# Interface edits in a nanobody designed against ribokinase

The target is ribokinase from Gammaproteobacteria.

Target sequence: MQNAGSLVVLGSINADHILNLQSFPTPGETVTGNHYQVAFGGKGANQAVAAGRSGANIAFIACTGDDSIGESVRQQLATDNIDITPVSVIKGESTGVALIFVNGEGENVIGIHAGANAALSRRWWKRNVSVLPTRQHY

Starting nanobody, numbered sequentially: QVQLVESGGGLVQAGGSLRLSCAASGIIFSKMGMAWYRQDPGKQRALVARISTVGVAMYDDSVKGRFTISRDNAKNTVHLQMNSLKPEDTAVYYCNAWDFKRNLNYWGQGTQVTVSS

Modelled complex:
Amino acid sequence: MQNAGSLVVLGSINADHILNLQSFPTPGETVTGNHYQVAFGGKGANQAVAAGRSGANIAFIACTGDDSIGESVRQQLATDNIDITPVSVIKGESTGVALIFVNGEGENVIGIHAGANAALSRRWWKRNVSVLPTRQHY
Amino acid sequence: QVQLVESGGGLVQAGGSLRLSCAASGIIFSKMGMAWYRQDPGKQRALVARISTVGVAMYDDSVKGRFTISRDNAKNTVHLQMNSLKPEDTAVYYCNAWDFKRNLNYWGQGTQVTVSS
């Protein structure tokens, strides 16, 4: 019987859109970057993935939008053996995003939209999530 | 073969209580997210409550505070305690097991809950 490694993570999920460019644009300027990538981010998602890849029984409490990015993140988390049962899909909302410019010197500027992560508040948690022992109710 | 067998449905007066049970076989129950869904005639199934492998429960807003989902991994059962029932709660209720890693869903045959005014 294994009870070791059961863990609940509560945290954010982002899609990080990273554009490498030589210099940051000034207002009104268009700058062409030389590399673009999207990575799954957010403190909660990174923590849950690390624990899940170590074989822990992880349940992740988080929010994504009902968009295609949200579906992709949820599928990746499940592939990493994370119990995504407590991930809420927030109707009509986008998954959190970070828009990240990285210049030739390695500096960054970041714009974010919290998106569905804003639903993961202390009030929302108390209203929408309950943690109960499995044997408490027969 | 995977089987999910619901029980505990029936007719009850408004304000009353019911306890739905679902017995599972043919799956690795401890690795499944479990849920109760409801279905109204002509509509798609809607989530009522969901419970993770470690007991984290989530509820539709319409049932929060009235319904409690629970699971017993030793007995391969999931339950829905339905209190303060309203006529609007009348529906067929389905047990669901979600193998989230494989993205496979298994369904019971459903149990009728009817709440009279």
């Amino acid at each position: 019987m294994q009870n070791a490694g059961s863990l609940v993570v509560l945290g954010s999920i982002n899609a990080d859109h990273i554009l490498n460019l030589q210099s940051f644009p000034t207002p009104g300027e268009t700058v062409t970057g030389n590399h673009y990538q999207v990575a799954f981010g957010g403190k909660g998602a990174n923590q849950a993935v690390a624990a899940g890849r170590s074989g822990a029984n992880i349940a992740f409490i988080a929010c994504t939008g009902d968009d295609s990015i949200g579906e992709s993140v949820r599928q990746q988390l499940a592939t990493d053996n994370i119990d995504i049962t407590p991930v809420s899909v927030i109707k009509g909302e986008s998954t959190g995003v970070a828009l990240i410019f990285v210049n030739g010197e390695g500096e960054n500027v970041i714009g974010i939209h919290a998106g569905a992560n804003a639903a993961l508040s202390r009030r929302w948690w108390k209203r929408n999530v309950s943690v109960l022992p499995t044997r408490q109710h027969y | 073969q995977v089987q999910l067998v619901e029980s505990g449905g029936g007719l009850v007066q408004a304000g009353g209580s019911l306890r739905l049970s679902c017995a599972a076989s043919g799956i690795i129950f401890s690795k499944m997210g479990m849920a109760w869904y409801r279905q109204d005639p002509g509509k798609q199934r809607a989530l009522v409550a969901r419970i993770s492998t470690v007991g984290v429960a989530m509820y539709d807003d319409s049932v929060k505070g009235r319904f409690t989902i629970s699971r017993d991994n030793a007995k391969n059962t999931v339950h829905l305690q339905m209190n303060s029932l309203k006529p609007e709660d009348t529906a067929v209720y389905y047990c669901n097991a979600w193998d989230f890693k494989r993205n496979l869903n298994y369904w019971g045959q459903g149990t009728q809950v009817t709440v009279s005014s």

All structures, and all effects of edits on binding, are computed rather than measured.

## CDR2 and CDR3 at the target surface

Trial 1 changes binder valine 54 to isoleucine in CDR2 and asparagine 103 to phenylalanine in CDR3. With both in place, the binder is predicted to underperform the starting design, which remains the current lead. Ile54 keeps target Ser6 and adds Ala59, while Phe103 reaches the target helix at Gln75 and Ala78. Binder Phe100, however, loses target Ile84, which may outweigh these gains.

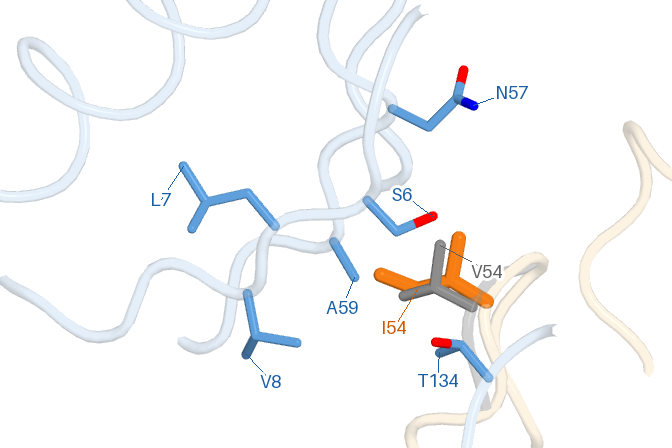
Valine 54 to isoleucine near target Ser6 and Ala59, with the old side chain gray, the new one orange and target residues blue. The close-ups each come from a single predicted structure, whose polar contacts are dashed; only those that persist from model to model count as bonds in the text.

Trial 2 changes serine 52 and threonine 53 to asparagine, valine 54 to leucine and tyrosine 59 to proline. Against the target, these CDR2 edits make for a far worse predicted binder, with no reliable placement. Possible causes include losing the Thr53 side-chain hydrogen bond to target Asp83 and constraining the backbone with proline.

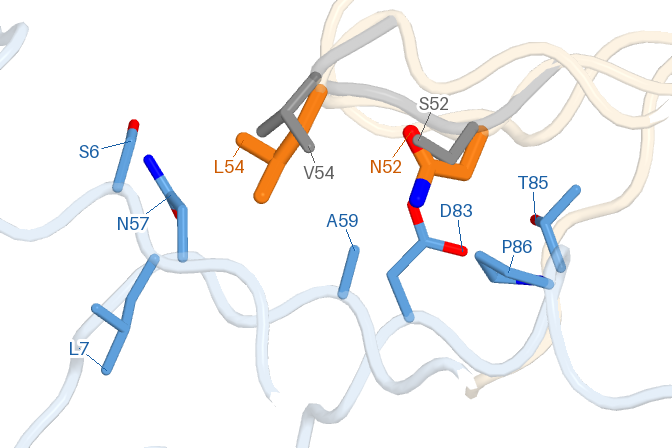
Valine 54 to leucine and serine 52 to asparagine, overlaid on the earlier pose near target Ser6, Thr85 and Pro86.

Trial 3 changes valine 54 to isoleucine, tyrosine 59 to arginine, tryptophan 98 to phenylalanine and lysine 101 to arginine. Applied to the current lead, the set favors predicted binding and is carried forward. Where Tyr59 only grazes the target, Arg59 hydrogen-bonds to the backbone of target Arg127 and Asn128, and binder Asp61 also bonds to Asn128. This network may more than replace the link lost between binder Lys64 and target Arg127. Ile54 again adds target Ala59, while Phe98 and Arg101 preserve contacts with target Ile84 and Asn81, respectively.

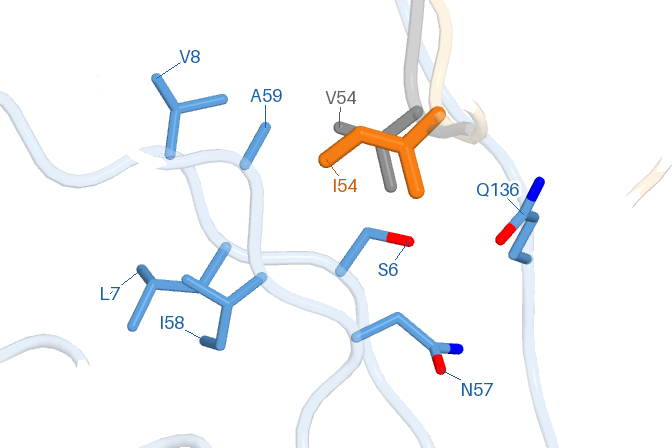
Valine 54 to isoleucine near target Ser6, Asn57 and Ala59.

Trial 4 changes arginine 50 to tyrosine, isoleucine 54 to leucine, alanine 57 to glutamate and asparagine 103 to threonine, which greatly weakens predicted binding. No dependable complex emerges. Tyrosine probably cannot reproduce the hydrogen bonds from Arg50 to target Ser88 and the backbone of Thr85 and Val87, though any of the edits could contribute.

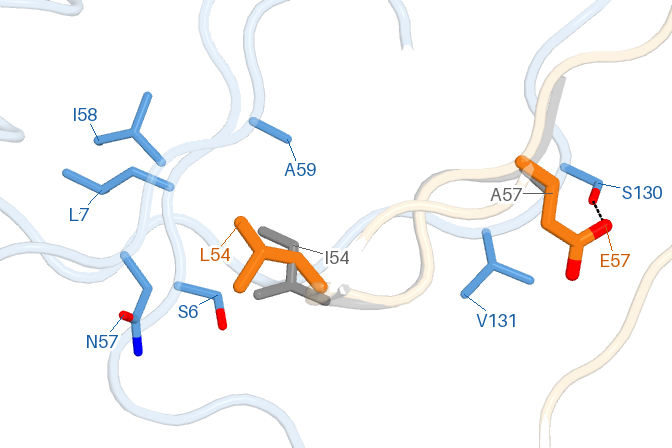
Isoleucine 54 to leucine and alanine 57 to glutamate near target Ser6, Ala59 and Ser130.

In trial 5, with serine 52 changed to arginine and alanine 57 to glycine, the binder is predicted to fall far below the current lead. Its placement is uncertain. Arginine may be too large beside target Pro86, and flexible glycine may loosen the backbone pairing with target Ser130.

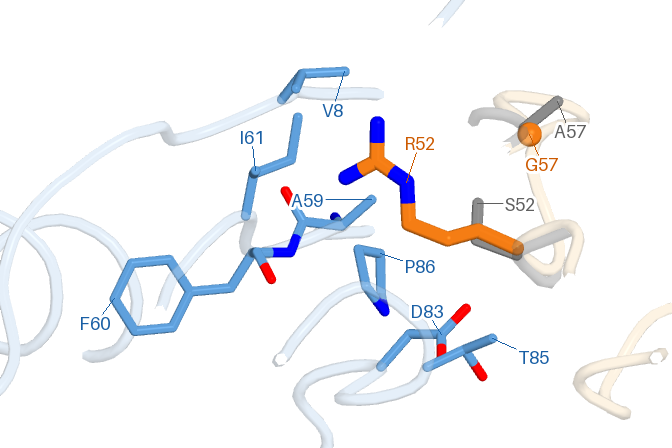
Serine 52 to arginine and alanine 57 to glycine, overlaid on the earlier pose with target Asp83, Thr85 and Pro86.

## The target segment from Asn81 to Ser88

In trial 6, changing glycine 33 to alanine in CDR1 and arginine 101 to lysine makes for a much poorer predicted binder, without a trustworthy orientation. Lysine already bonds to target Asn81 in the starting design, so suspicion falls on the methyl group added near target Thr85.

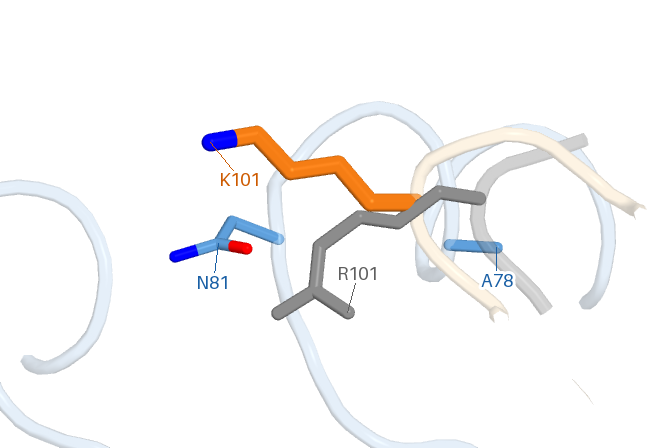
Arginine 101 to lysine near target Ala78 and Asn81.

Trial 7 changes isoleucine 51 to aspartate and arginine 101 to tyrosine. Applied to the current lead, the pair strongly disfavors predicted binding and leaves the complex unresolved. Ile51 only brushes the target, so a charge here may instead disturb the nanobody's own packing. Tyrosine may also forfeit the hydrogen bond to target Asn81.

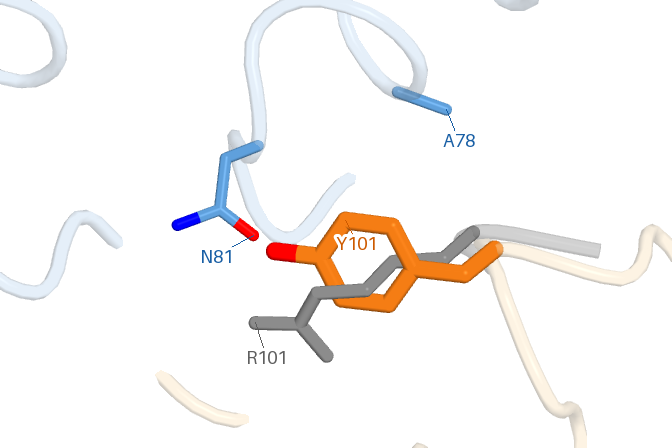
Arginine 101 to tyrosine, overlaid on the earlier pose near target Ala78 and Asn81.

Trial 8 changes arginine 50 to glutamine and serine 52 to phenylalanine, which sharply weakens modelled binding. No credible arrangement is found. Glutamine may be too short for arginine's hydrogen bonds, and a phenyl ring could crowd target Pro86.

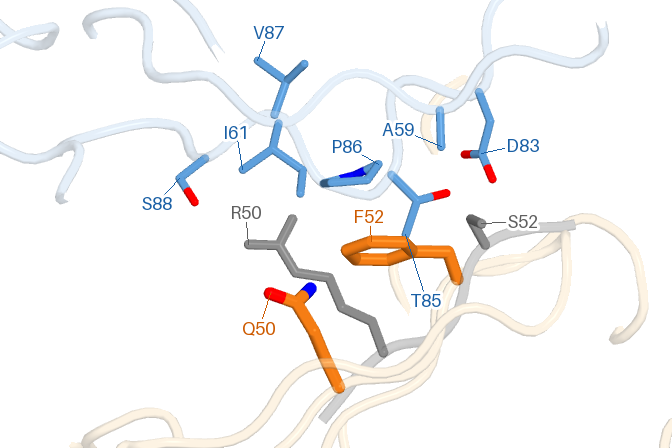
Serine 52 to phenylalanine and arginine 50 to glutamine near target Thr85, Pro86 and Ser88.

## The target strands and neighboring loops

Trial 9 changes arginine 50 to methionine, isoleucine 54 to tryptophan, glycine 55 to isoleucine and alanine 57 to valine. With these in place, the binder is predicted to trail the current lead by a wide margin. Trp54 spreads across the target strands, but position 50 loses its hydrogen bonds, position 57 loses its backbone bond to target Ser130, and binder Val56 leaves target Val8 and Ala59. Added hydrophobic bulk apparently cannot compensate.

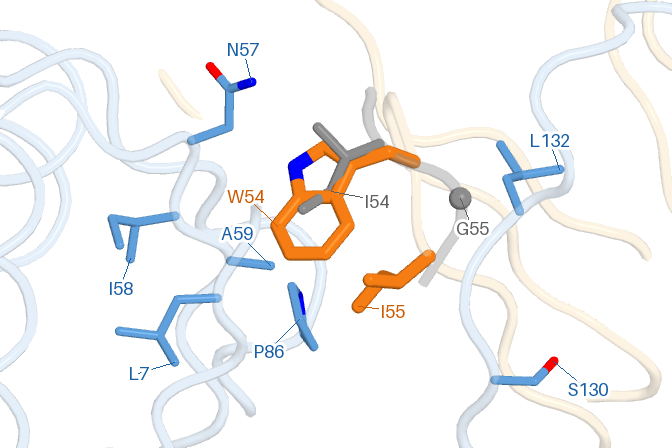
Isoleucine 54 to tryptophan and glycine 55 to isoleucine near target Leu7, Ala59, Pro86 and Leu132.

In trial 10, reverting isoleucine 54 to valine and arginine 59 to tyrosine makes for a worse predicted binder. The shorter Val54 only skims target Ser6 and Ala59, and the hydrogen bonds from binder positions 59 and 61 to target Asn128 disappear. This suggests that at least one of the reverted edits contributes to the gain in trial 3.

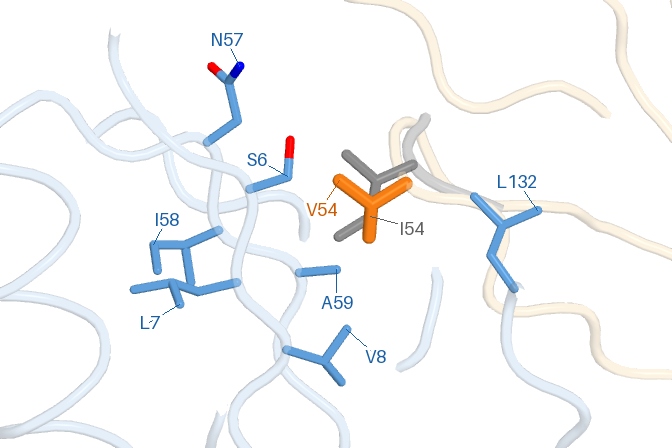
Isoleucine 54 to valine near target Ser6, Val8 and Ala59.

Trial 11 changes serine 52 to alanine and asparagine 105 to histidine. Applied to the current lead, the pair favors predicted binding, and both edits are kept. Ala52 retains target Pro86, whose nonpolar ring may suit a methyl group, while position 105 in CDR3 still makes no lasting contact. Binder Phe100 gains target Ile84 but binder Val56 loses some packing, so the contacts do not clearly explain the improvement.

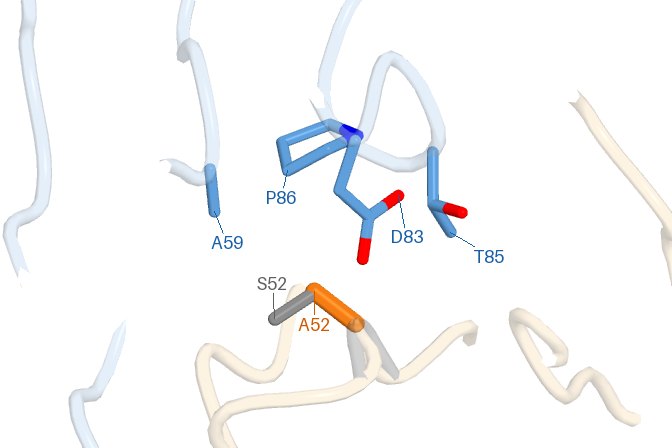
Serine 52 to alanine near target Thr85 and Pro86.

Trial 12 changes methionine 32 to valine and isoleucine 54 to phenylalanine, which strengthens predicted binding, and both edits join the current lead. Phe54 keeps target Ser6 and Ala59 and adds Leu7, Asn57 and Ile58, while binder Val56 regains target Pro86. The ring's broader packing is the likelier cause, since position 32 in CDR1 has no stable target contact before or after, although an indirect effect remains possible.

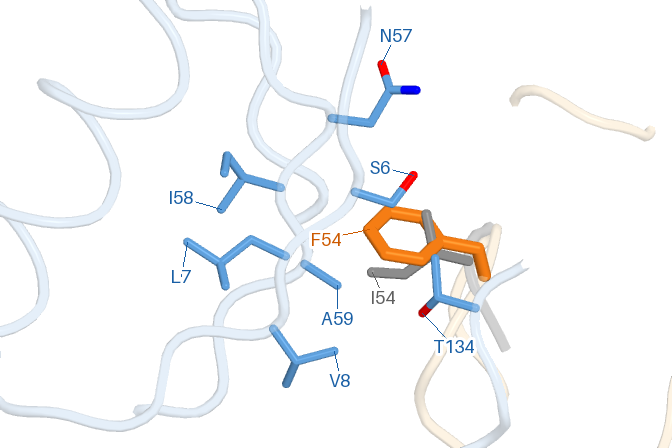
Isoleucine 54 to phenylalanine near target Ser6, Leu7, Asn57, Ile58 and Ala59.

Trial 13 changes glycine 55 to leucine, phenylalanine 98 to isoleucine, arginine 101 to asparagine and asparagine 103 to lysine. With these in place, the binder is expected to perform far worse than the current lead. Leu55 keeps the backbone bond to target Leu132 and adds packing. However, Ile98 loses target Ile84, and positions 101 and 103 lose their hydrogen bonds to target Asn81 and Glu71, suggesting a loosened CDR3.

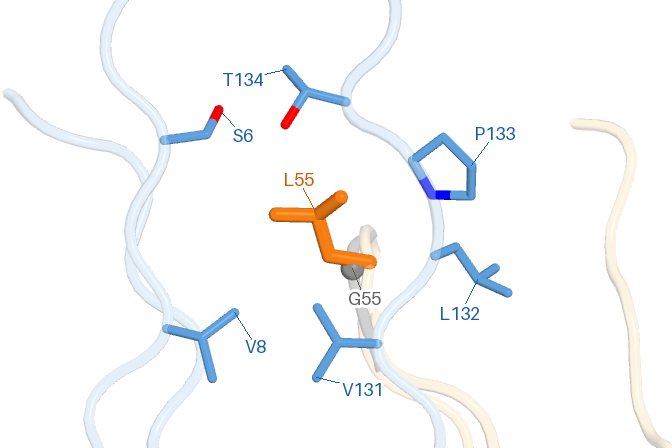
Glycine 55 to leucine near target Val8, Leu132, Pro133 and Thr134.

In trial 14, changing alanine 52 to phenylalanine and asparagine 103 to glycine makes for a far worse predicted binder that cannot be placed reliably. As in trial 8, the ring may crowd target Pro86, and glycine removes the side chain at a position that bonds to target Glu71.

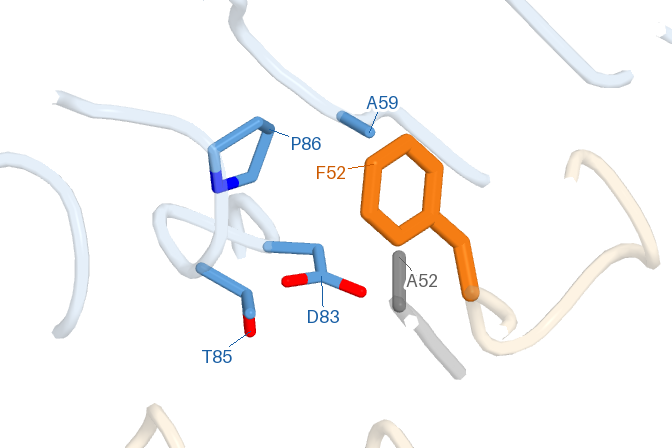
Alanine 52 to phenylalanine near target Asp83, Thr85 and Pro86.

Trial 15 changes phenylalanine 54 to isoleucine, arginine 59 to tyrosine, phenylalanine 98 to tryptophan and leucine 104 to isoleucine. Applied to the current lead, the set disfavors predicted binding. Ile54 gives up target Leu7, Asn57 and Ile58, and Tyr59 loses the backbone bond to target Asn128. These losses probably outweigh the extra contact between Trp98 and target Thr85. Position 104 makes no persistent contact in either form.

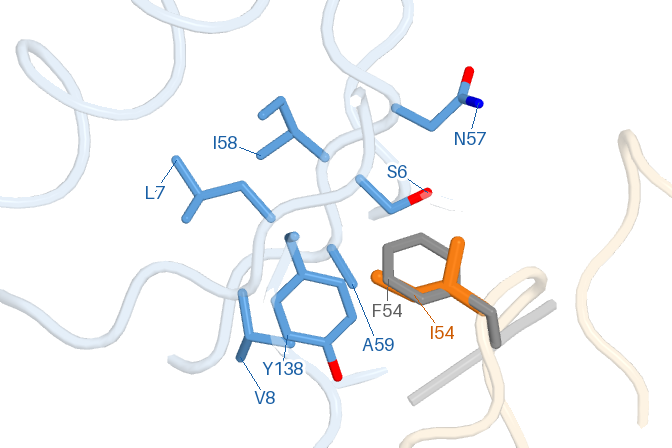
Phenylalanine 54 to isoleucine near target Ser6, Leu7, Asn57 and Ala59.

## The whole interface

The best design comes from trial 12 and is predicted to bind far better than the start, with a confidently modelled interface. It carries Val32, Ala52, Phe54, Arg59, Phe98, Arg101 and His105.

Final sequence: QVQLVESGGGLVQAGGSLRLSCAASGIIFSKVGMAWYRQDPGKQRALVARIATFGVAMRDDSVKGRFTISRDNAKNTVHLQMNSLKPEDTAVYYCNAFDFRRNLHYWGQGTQVTVSS

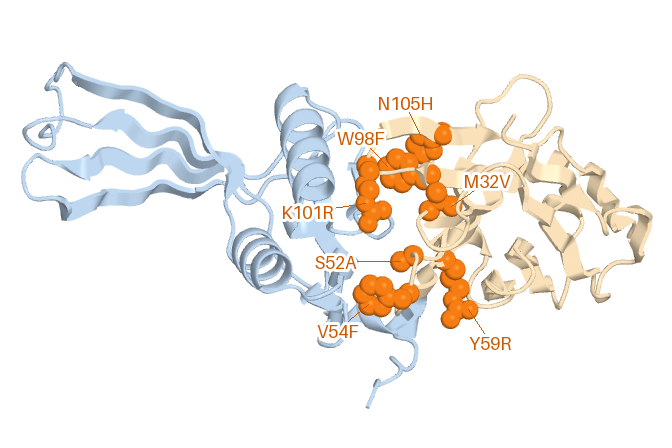
The final complex, with the target pale blue, the binder pale orange and side chains that differ from the start as orange spheres.

The predictions favor a CDR2 whose backbone at Gly55, Ala57 and Arg59 pairs with target Leu132, Ser130 and Asn128. Beside this pairing, they favor phenylalanine at binder position 54 to cover the target strands, supported by the hydrophobic Val56 and Met58, which no trial varies. The target's Asp83 to Ser88 segment appears to suit hydrogen bonds from binder Arg50 and Thr53, with a small residue at 52. In CDR3, the favored design sets aromatic rings at 98 and 100 against target Ile84, while polar Arg101 and Asn103 reach target Asn81 and Glu71.

The predictions disfavor designs that enlarge binder positions 52 or 55, replace Arg50 or Ala57, or trade hydrogen bonds for hydrophobic bulk. Because every trial combines edits, these preferences at single positions remain inferences.